Target, a DNA topology modulation protein from Paenibacillaceae: MKRVILVGCPGSGKSTLAKRLGEMTGLPVIHLDSLYWKPGWVASEPAEWRGTLAQLLERDEWLLDGNYTSTFEQRLKRADTVIMFDFPRWLCLYRVLKRVYLYRKQVRSDMAQGCPERLDWAFLKWVWSFRKRSRPLLLDKLENARSTHRVILFRKPQEVEAFLRDIES

Starting binder, a 66-residue minibinder: QTLEEYMEAFFKAMEEAEKNDEYYGDDDDDEFEVTYSDGDNTYVFFLSDKGNVLTLIAAFLELYNQ

This is the structural model for those sequences.
């Protein structure tokens, strides 16, 4: 496991696993949101984004955290492992709301530069819509990739913890 | 019953459902309901209904923006 794609339901704990897995394996962790978004939630230009991603993908070792489905095939060509969080949408929504509620009065240091955490209807609607917008596309791509890649699908949190224990052993 | 109490009851109901591995509302057609009781009050969250989902999100956003 040297080049890992990490995708899944928003709020699933995807970024937390990316950090833990990077610490356990020594893989360089890249959170794609931190590269895509410029200060003030300004999206990168499409050509700039694809160029940045192309440079990252030339490296021998990486863990890329982020959905960005339009570039999934580009990442897949270089990856050896794909991990998907396929949690129930209620669990994902609950985890998003709980995290924001618990940290609503704290300054977070892991956010993209100049991009304070914001919660609004658009983000929550995007979390809720993942099942219809992104999930079918991702599951289809993962099924096609099983013959050439290691595909790991987490349906519930206990499976993530079991996976981490297996890596430690 | 305050908005804060309402949201905390929701979080506790979901925490219990997750702990008991009872979180199965994965399809649009699945019924999904979680309950929390503190002995005096019982809170029921019918989460397969879009109207109830919107009400929950509206309550949270009102609380978050205080």
């Amino acid at each position: 496991m040297k080049r890992v794609i990490l995708v899944g339901c928003p709020g699933s704990g995807k970024s937390t696993l990316a950090k833990r897995l990077g610490e356990m394996t020594g893989l360089p962790v890249i959170h794609l949101d931190s590269l895509y978004w410029k200060p003030g939630w300004v999206a990168s230009e499409p050509a700039e984004w694809r160029g940045t991603l192309a440079q990252l993908l030339e490296r021998d070792e990486w863990l890329l955290d982020g959905n960005y489905t339009s570039t999934f095939e580009q990442r897949l060509k270089r990856a050896d492992t794909v991990i998907m969080f396929d949690f129930p949408r209620w669990l994902c929504l609950y985890r998003v709301l709980k995290r924001v509620y618990l940290y609503r009065k704290q300054v977070r240091s892991d956010m993209a530069q100049g991009c304070p955490e914001r919660l609004d209807w658009a983000f929550l609607k995007w979390v809720w819509s993942f099942r219809k917008r992104s999930r079918p596309l991702l599951l289809d791509k993962l099924e096609n990739a099983r013959s050439t890649h290691r595909v790991i699908l987490f349906r519930k949190p206990q499976e993530v913890e079991a996976f981490l224990r297996d890596i430690e052993s | 019953q305050t908005l804060e109490e309402y949201m905390e009851a929701f979080f506790k109901a979901m925490e219990e459902a997750e702990k008991n591995d009872e979180y199965y509302g994965d399809d649009d057609d699945d019924e999904f309901e979680v309950t929390y009781s503190d002995g005096d009050n019982t809170y029921v969250f019918f989460l397969s209904d879009k109207g109830n989902v919107l009400t929950l999100i509206a309550a949270f956003l009102e609380l978050y923006n205080q």

The site is a largely helical face of the target. The binder's first helix lies along target Trp90, Leu91, Tyr94 and Tyr101, its short second helix approaches target Arg131, and its third covers target Leu97, Val100, Leu119, Trp121 and Trp128. All structures are computed, as is every verdict on whether binding strengthens, weakens or holds; nothing is measured. Each step makes replacements in the template, the best binder so far, and is compared with it.

The first step changes tyrosine 23 to valine and comes out level in the prediction. In the binder's first helix, Tyr23 rests against target Pro88 and Leu91. The smaller valine reaches only Leu91, so the Pro88 contact appears dispensable. The template stays as it is.

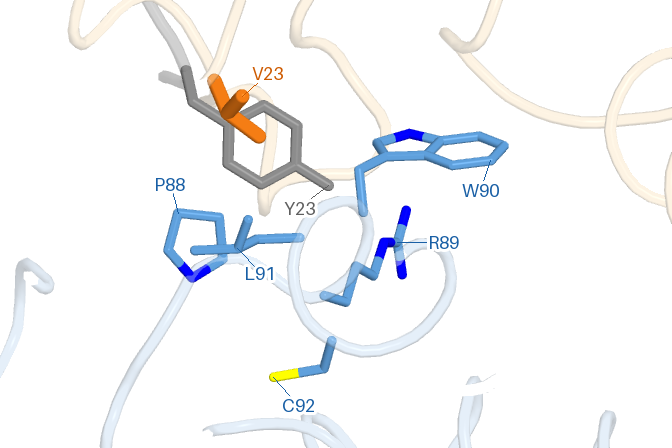
Tyrosine 23 to valine near target Pro88 and Leu91, with the old side chain gray, the new one orange and target residues blue. Only one of the repeated predictions is pictured each time, with dashes for its possible hydrogen bonds; only those that persist from model to model count as bonds in the text.

Glutamate 8 to methionine, together with leucine 61 to tryptophan, also gives a predicted tie. Binder position 8 trades a hydrogen bond to target Tyr101 for nonpolar contact with it. In the third helix, Leu61 touches target Leu119, Trp121 and Leu124, while the bulkier tryptophan keeps only Leu119. The two effects may be small or may cancel, and neither replacement is kept.

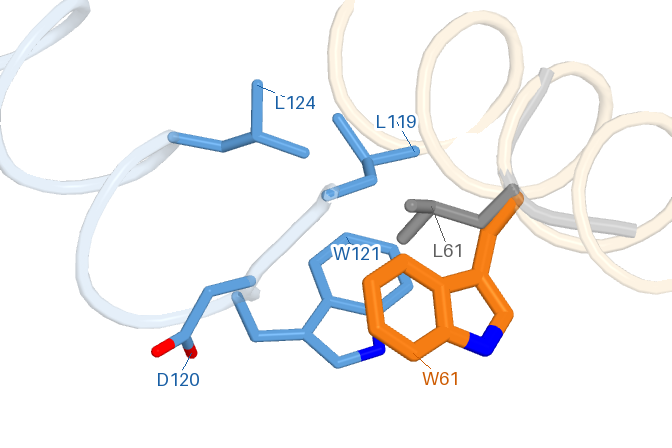
Leucine 61 to tryptophan beside target Leu119, Trp121 and Leu124.

Glutamate 18 to lysine comes out behind in the prediction. Binder Glu18, in the first helix, leans on target Leu91 and forms a salt bridge with Arg95. The variant cannot be placed reliably, plausibly because lysine puts a positive charge beside that arginine.

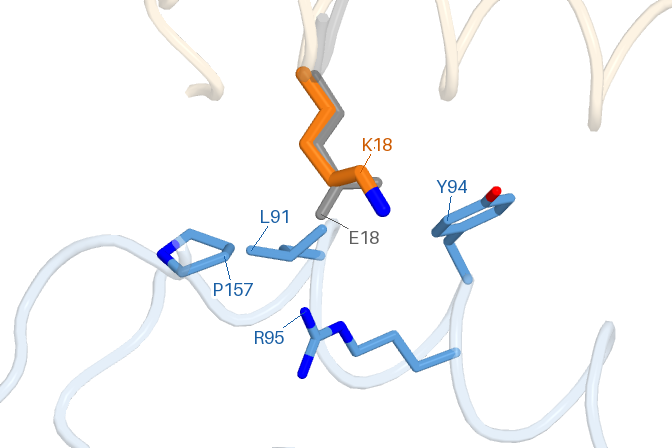
Glutamate 18 to lysine near target Leu91, Tyr94 and Arg95.

With tyrosine 23 to phenylalanine, the prediction is about even. The ring keeps target Pro88 and Leu91 and adds Trp90, while binder Phe10 loses touch with target Tyr94. The hydroxyl seems unnecessary, but removing it brings no advantage and the template is unchanged.

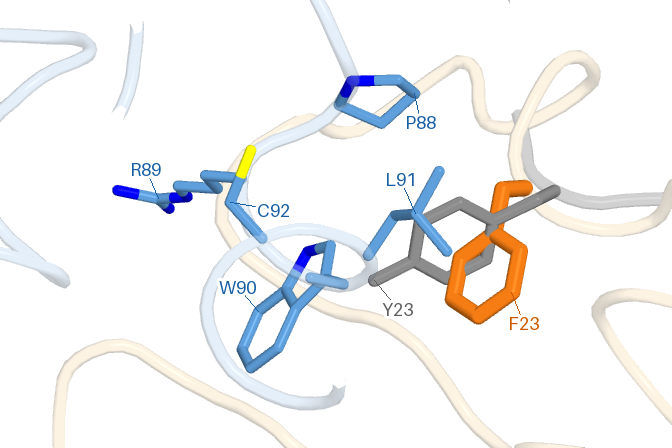
Tyrosine 23 to phenylalanine beside target Pro88, Trp90 and Leu91.

Methionine 14 to tryptophan falls behind in the prediction. Binder Met14 extends from the first helix to target Trp90 and Tyr94. With tryptophan there, the binding arrangement becomes uncertain; its double ring may be too large for the space.

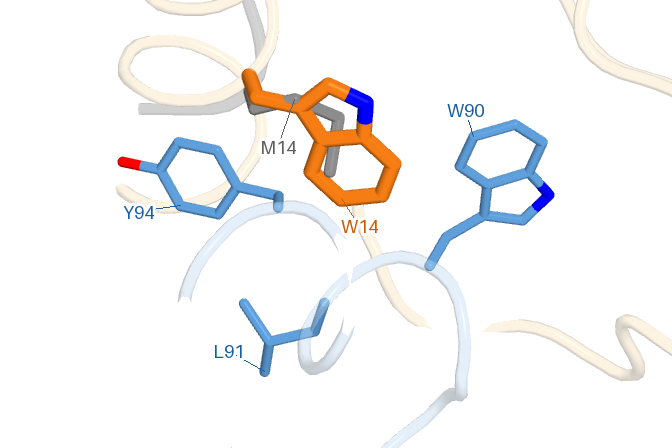
Methionine 14 to tryptophan among target Trp90, Leu91 and Tyr94.

Phenylalanine 11 to histidine comes out far behind in the prediction. Binder Phe11 nestles among target Tyr94, Leu97, Lys98 and Tyr101, whose rings and aliphatic carbons suit a nonpolar aromatic partner. Histidine, smaller and more polar, probably fills this pocket poorly, and no dependable complex emerges.

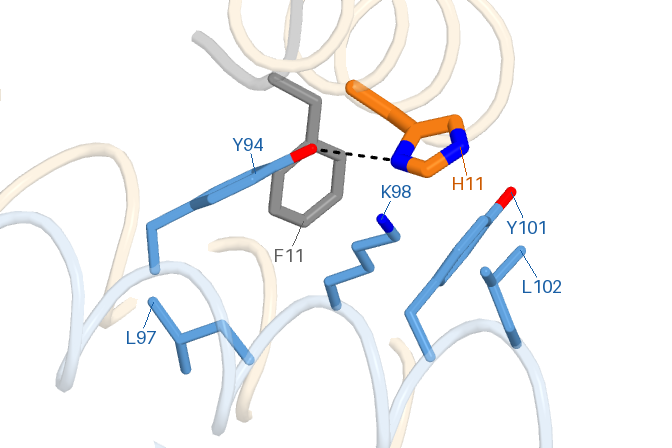
Phenylalanine 11 to histidine among target Tyr94, Leu97, Lys98 and Tyr101.

The prediction puts phenylalanine 11 to methionine behind as well, again without a trustworthy placement. Methionine is nonpolar but flexible and lacks a flat face, which suggests that the pocket responds to shape as well as hydrophobicity.

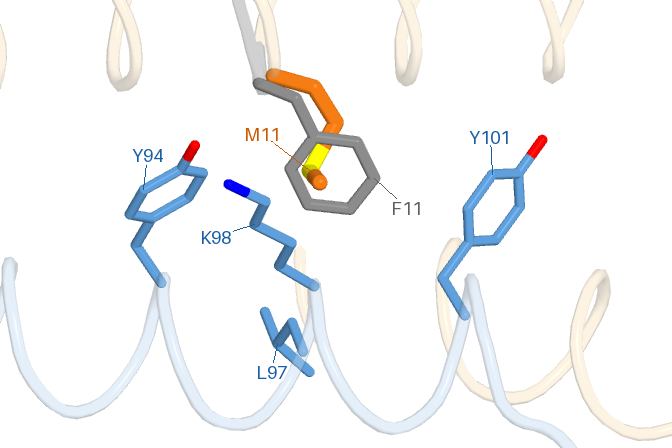
Phenylalanine 11 to methionine with target Tyr94, Leu97, Lys98 and Tyr101.

Leucine 47 to alanine plus tyrosine 64 to aspartate lands far behind in the prediction. Binder Leu47, on the second strand, meets target Trp90, and Tyr64, in the third helix, lies against target Val100, Arg104 and Leu119. Both replacements remove nonpolar surface, and aspartate brings charge to a partly hydrophobic patch. The variant's position is unresolved, and either could be responsible.

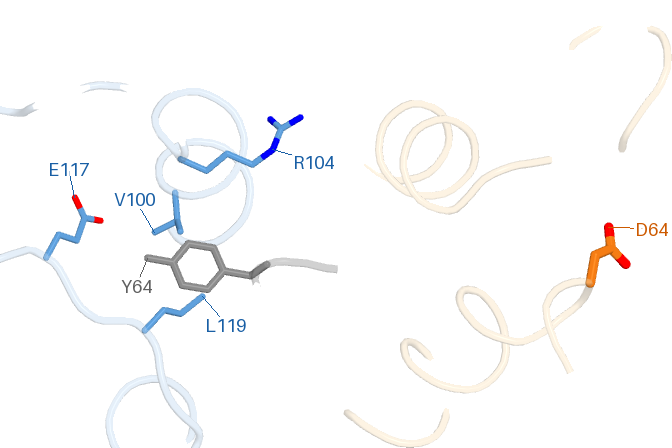
Tyrosine 64 to aspartate near target Val100, Arg104 and Leu119, with the variant laid onto the earlier design's pose.

Phenylalanine 11 to histidine, now paired with glutamate 15 to glutamine, comes out behind in the prediction. Binder Glu15 only grazes target Tyr94, so losing Phe11 from its pocket is the likelier cause. The deficit is smaller than with histidine alone, but with neither complex reliably modelled, the contacts cannot say why.

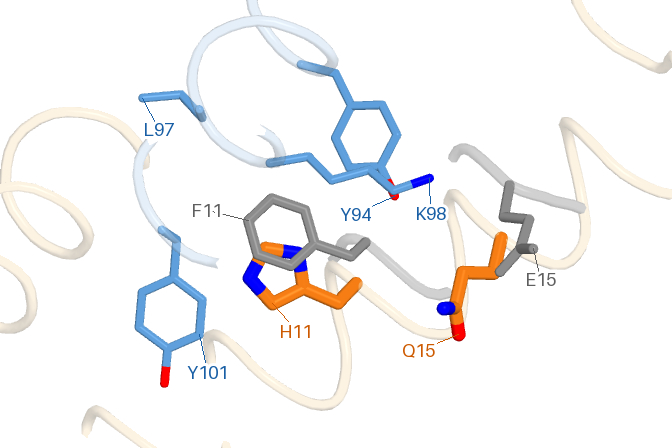
Phenylalanine 11 to histidine and glutamate 15 to glutamine near target Tyr94, Leu97, Lys98 and Tyr101.

For leucine 56 to serine, the prediction finds the variant behind the template. Binder Leu56 has no consistent target contact, so the interface does not explain the loss or the uncertain placement. The leucine may help hold the third helix within the binder's own fold.

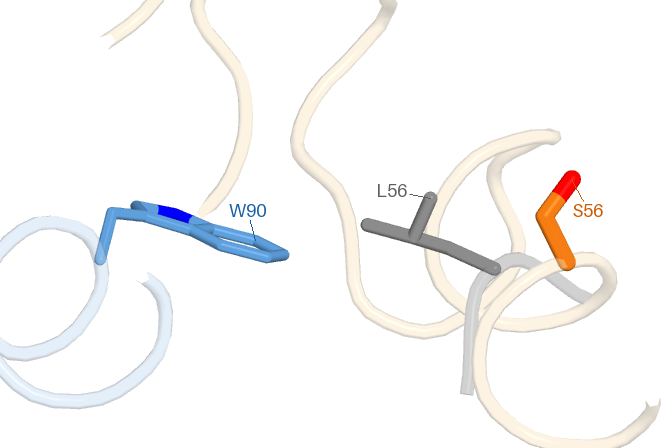
Leucine 56 to serine, shown with target Trp90.

Phenylalanine 11 to leucine with glutamate 18 to aspartate also trails in the prediction, and yields no convincing complex. Leucine removes the ring from the pocket by target Tyr94 and Tyr101. Aspartate keeps the negative charge but may be too short to reach target Arg95. Their separate costs are unknown.

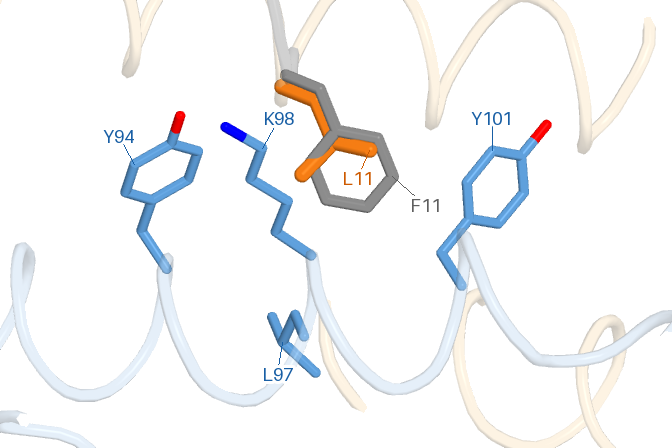
Phenylalanine 11 to leucine among target Tyr94, Leu97, Lys98 and Tyr101.

Phenylalanine 10 to methionine and aspartate 27 to alanine together come out far behind in the prediction. In the template, Phe10 contacts target Tyr94, and Asp27, in the second helix, pairs with target Arg131. The variant gives up both an aromatic ring and a salt bridge and has no well-defined placement; either loss could dominate.

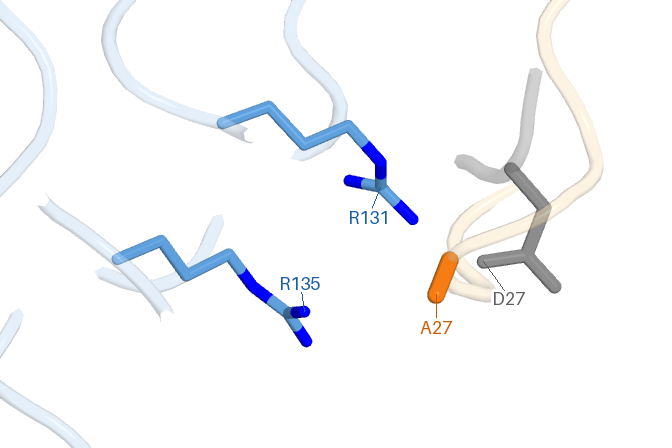
Aspartate 27 to alanine near target Arg131 and Arg135.

Aspartate 21 to glycine with aspartate 26 to glutamate leaves the prediction essentially unmoved. Glycine abandons the first helix's salt bridge to target Lys156. Binder position 26 goes from a backbone hydrogen bond with target Arg131 to side-chain contact and a salt bridge, while binder Met14 slips off target Trp90. Gains and losses may balance, and the template is retained.

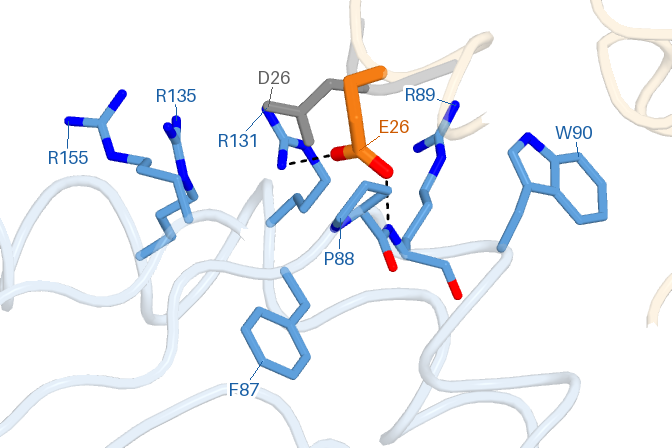
Aspartate 26 to glutamate near target Arg131, Arg135 and Arg155.

Aspartate 21 to isoleucine, combined with lysine 50 to glutamate, comes out far ahead in the prediction. Binder Ile21 exchanges the salt bridge to target Lys156 for nonpolar contact with that lysine and Trp90. Binder Ala17 and Tyr24 also reach target Trp90, and Phe10 reaches target Leu97, while Met14 leaves Trp90 and Tyr23 leaves Pro88 and Leu91.

Binder position 50, in a loop, makes no lasting target contact as either residue, though a negative charge could suit this basic surface. Better burial of target Trp90 is a plausible explanation, but the replacements are not tested separately. Both enter the new template.

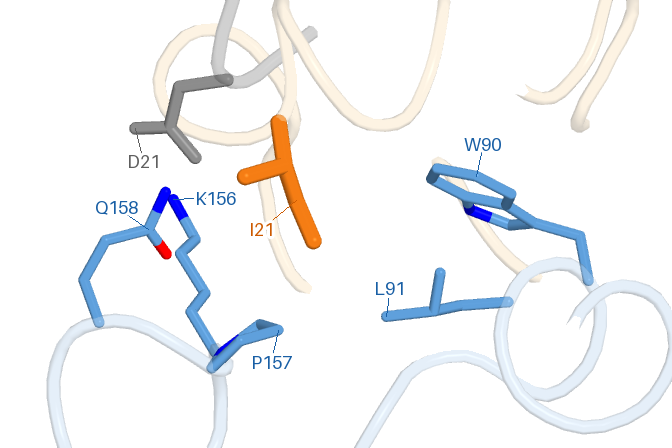
Aspartate 21 to isoleucine beside target Trp90, Leu91 and Lys156.

On this template, aspartate 26 to glutamate alone comes out level in the prediction. Binder Asp26 has a backbone hydrogen bond to target Arg131 and a salt bridge to Arg155; glutamate instead pairs with Arg135 and Arg155. With several arginines nearby, either acid seems able to find a partner. Aspartate stays.

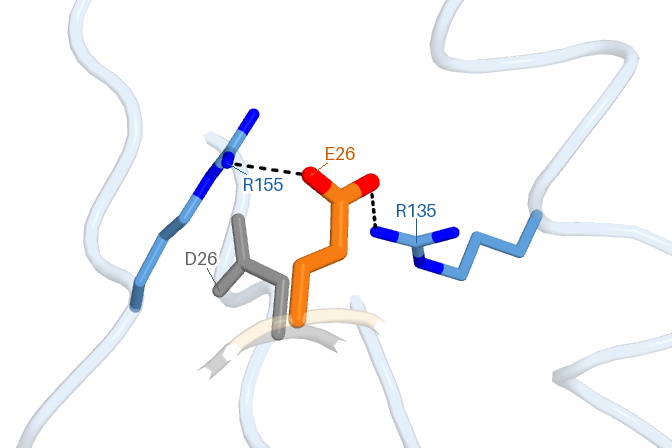
Aspartate 26 to glutamate with target Arg135 and Arg155.

Methionine 14 to phenylalanine moves ahead in the prediction. Binder Met14 by now touches only target Tyr94, whereas phenylalanine spans Tyr94 and Trp90. Elsewhere, binder Asp30 gains a backbone hydrogen bond to target Arg89, and Asp49 pairs with Arg89 and contacts target Lys132. A single ring may fill a space that tryptophan crowds, although tryptophan was tried on the earlier template. Phe14 is carried forward.

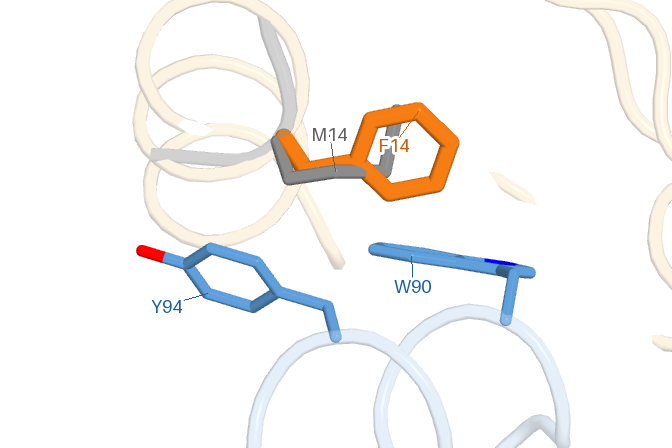
Methionine 14 to phenylalanine with target Trp90 and Tyr94.

Phenylalanine 32 to proline comes out behind in the prediction. Both residues touch target Trp90 from the binder's first strand, but proline has less surface and no backbone amide hydrogen for strand pairing, which may disturb the neighboring acidic segment. Binder Asp26 loses its salt bridges to target Arg131 and Arg135, and Asp29 leaves target Pro88. New contacts, including binder Asp28 with target Arg131, apparently do not compensate, so Phe32 remains.

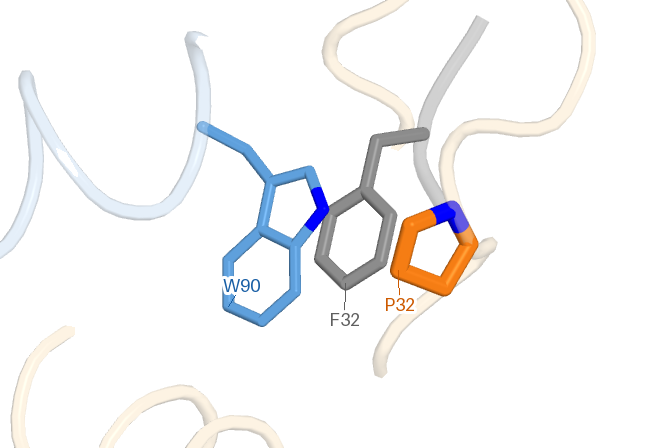
Phenylalanine 32 to proline beside target Trp90, with the old binder laid onto the new pose.

The best design overall carries methionine 14 to phenylalanine, aspartate 21 to isoleucine and lysine 50 to glutamate. It comes out far ahead of the starting binder in the prediction, with a confidently modelled interface.

Final binder: QTLEEYMEAFFKAFEEAEKNIEYYGDDDDDEFEVTYSDGDNTYVFFLSDEGNVLTLIAAFLELYNQ

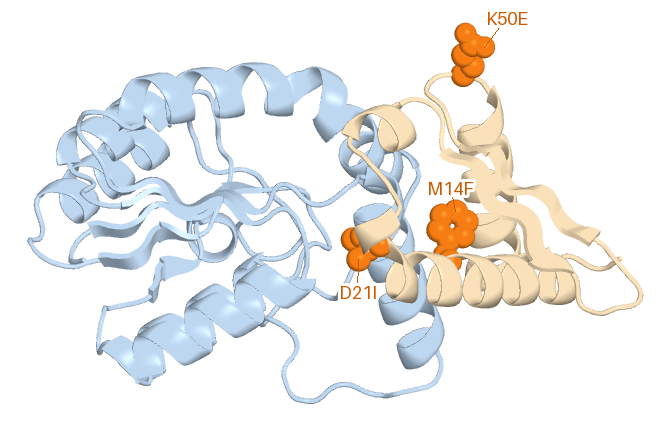
The whole final complex, with the target pale blue, the binder pale orange and side chains that differ from the start as orange spheres.

For this target, the predictions favor close nonpolar coverage of its aromatic residues. Binder position 11 does best as phenylalanine, between target Tyr94 and Tyr101. Target Trp90 is well served by binder Phe14 and Phe32, along with Ile21, whose support comes jointly with Glu50. In the modelled complex, binder Leu54, Ile57, Phe60, Leu61 and Tyr64 cover the patch around target Val100, Leu119 and Trp121, though none is tested alone.

Around this core, the predictions favor acids: binder Glu18 facing target Arg95, and Asp26, Asp29, Asp30 and Asp49 among target Arg89, Arg131, Lys132 and Arg135. Binder position 26 accepts either acid, and position 23 tolerates valine or phenylalanine on the starting template. The predictions disfavor histidine or methionine at binder position 11, tryptophan at 14, lysine at 18, proline at 32 and serine at 56, as well as the paired replacements that strip side chains from 47 and 64 or from 10 and 27.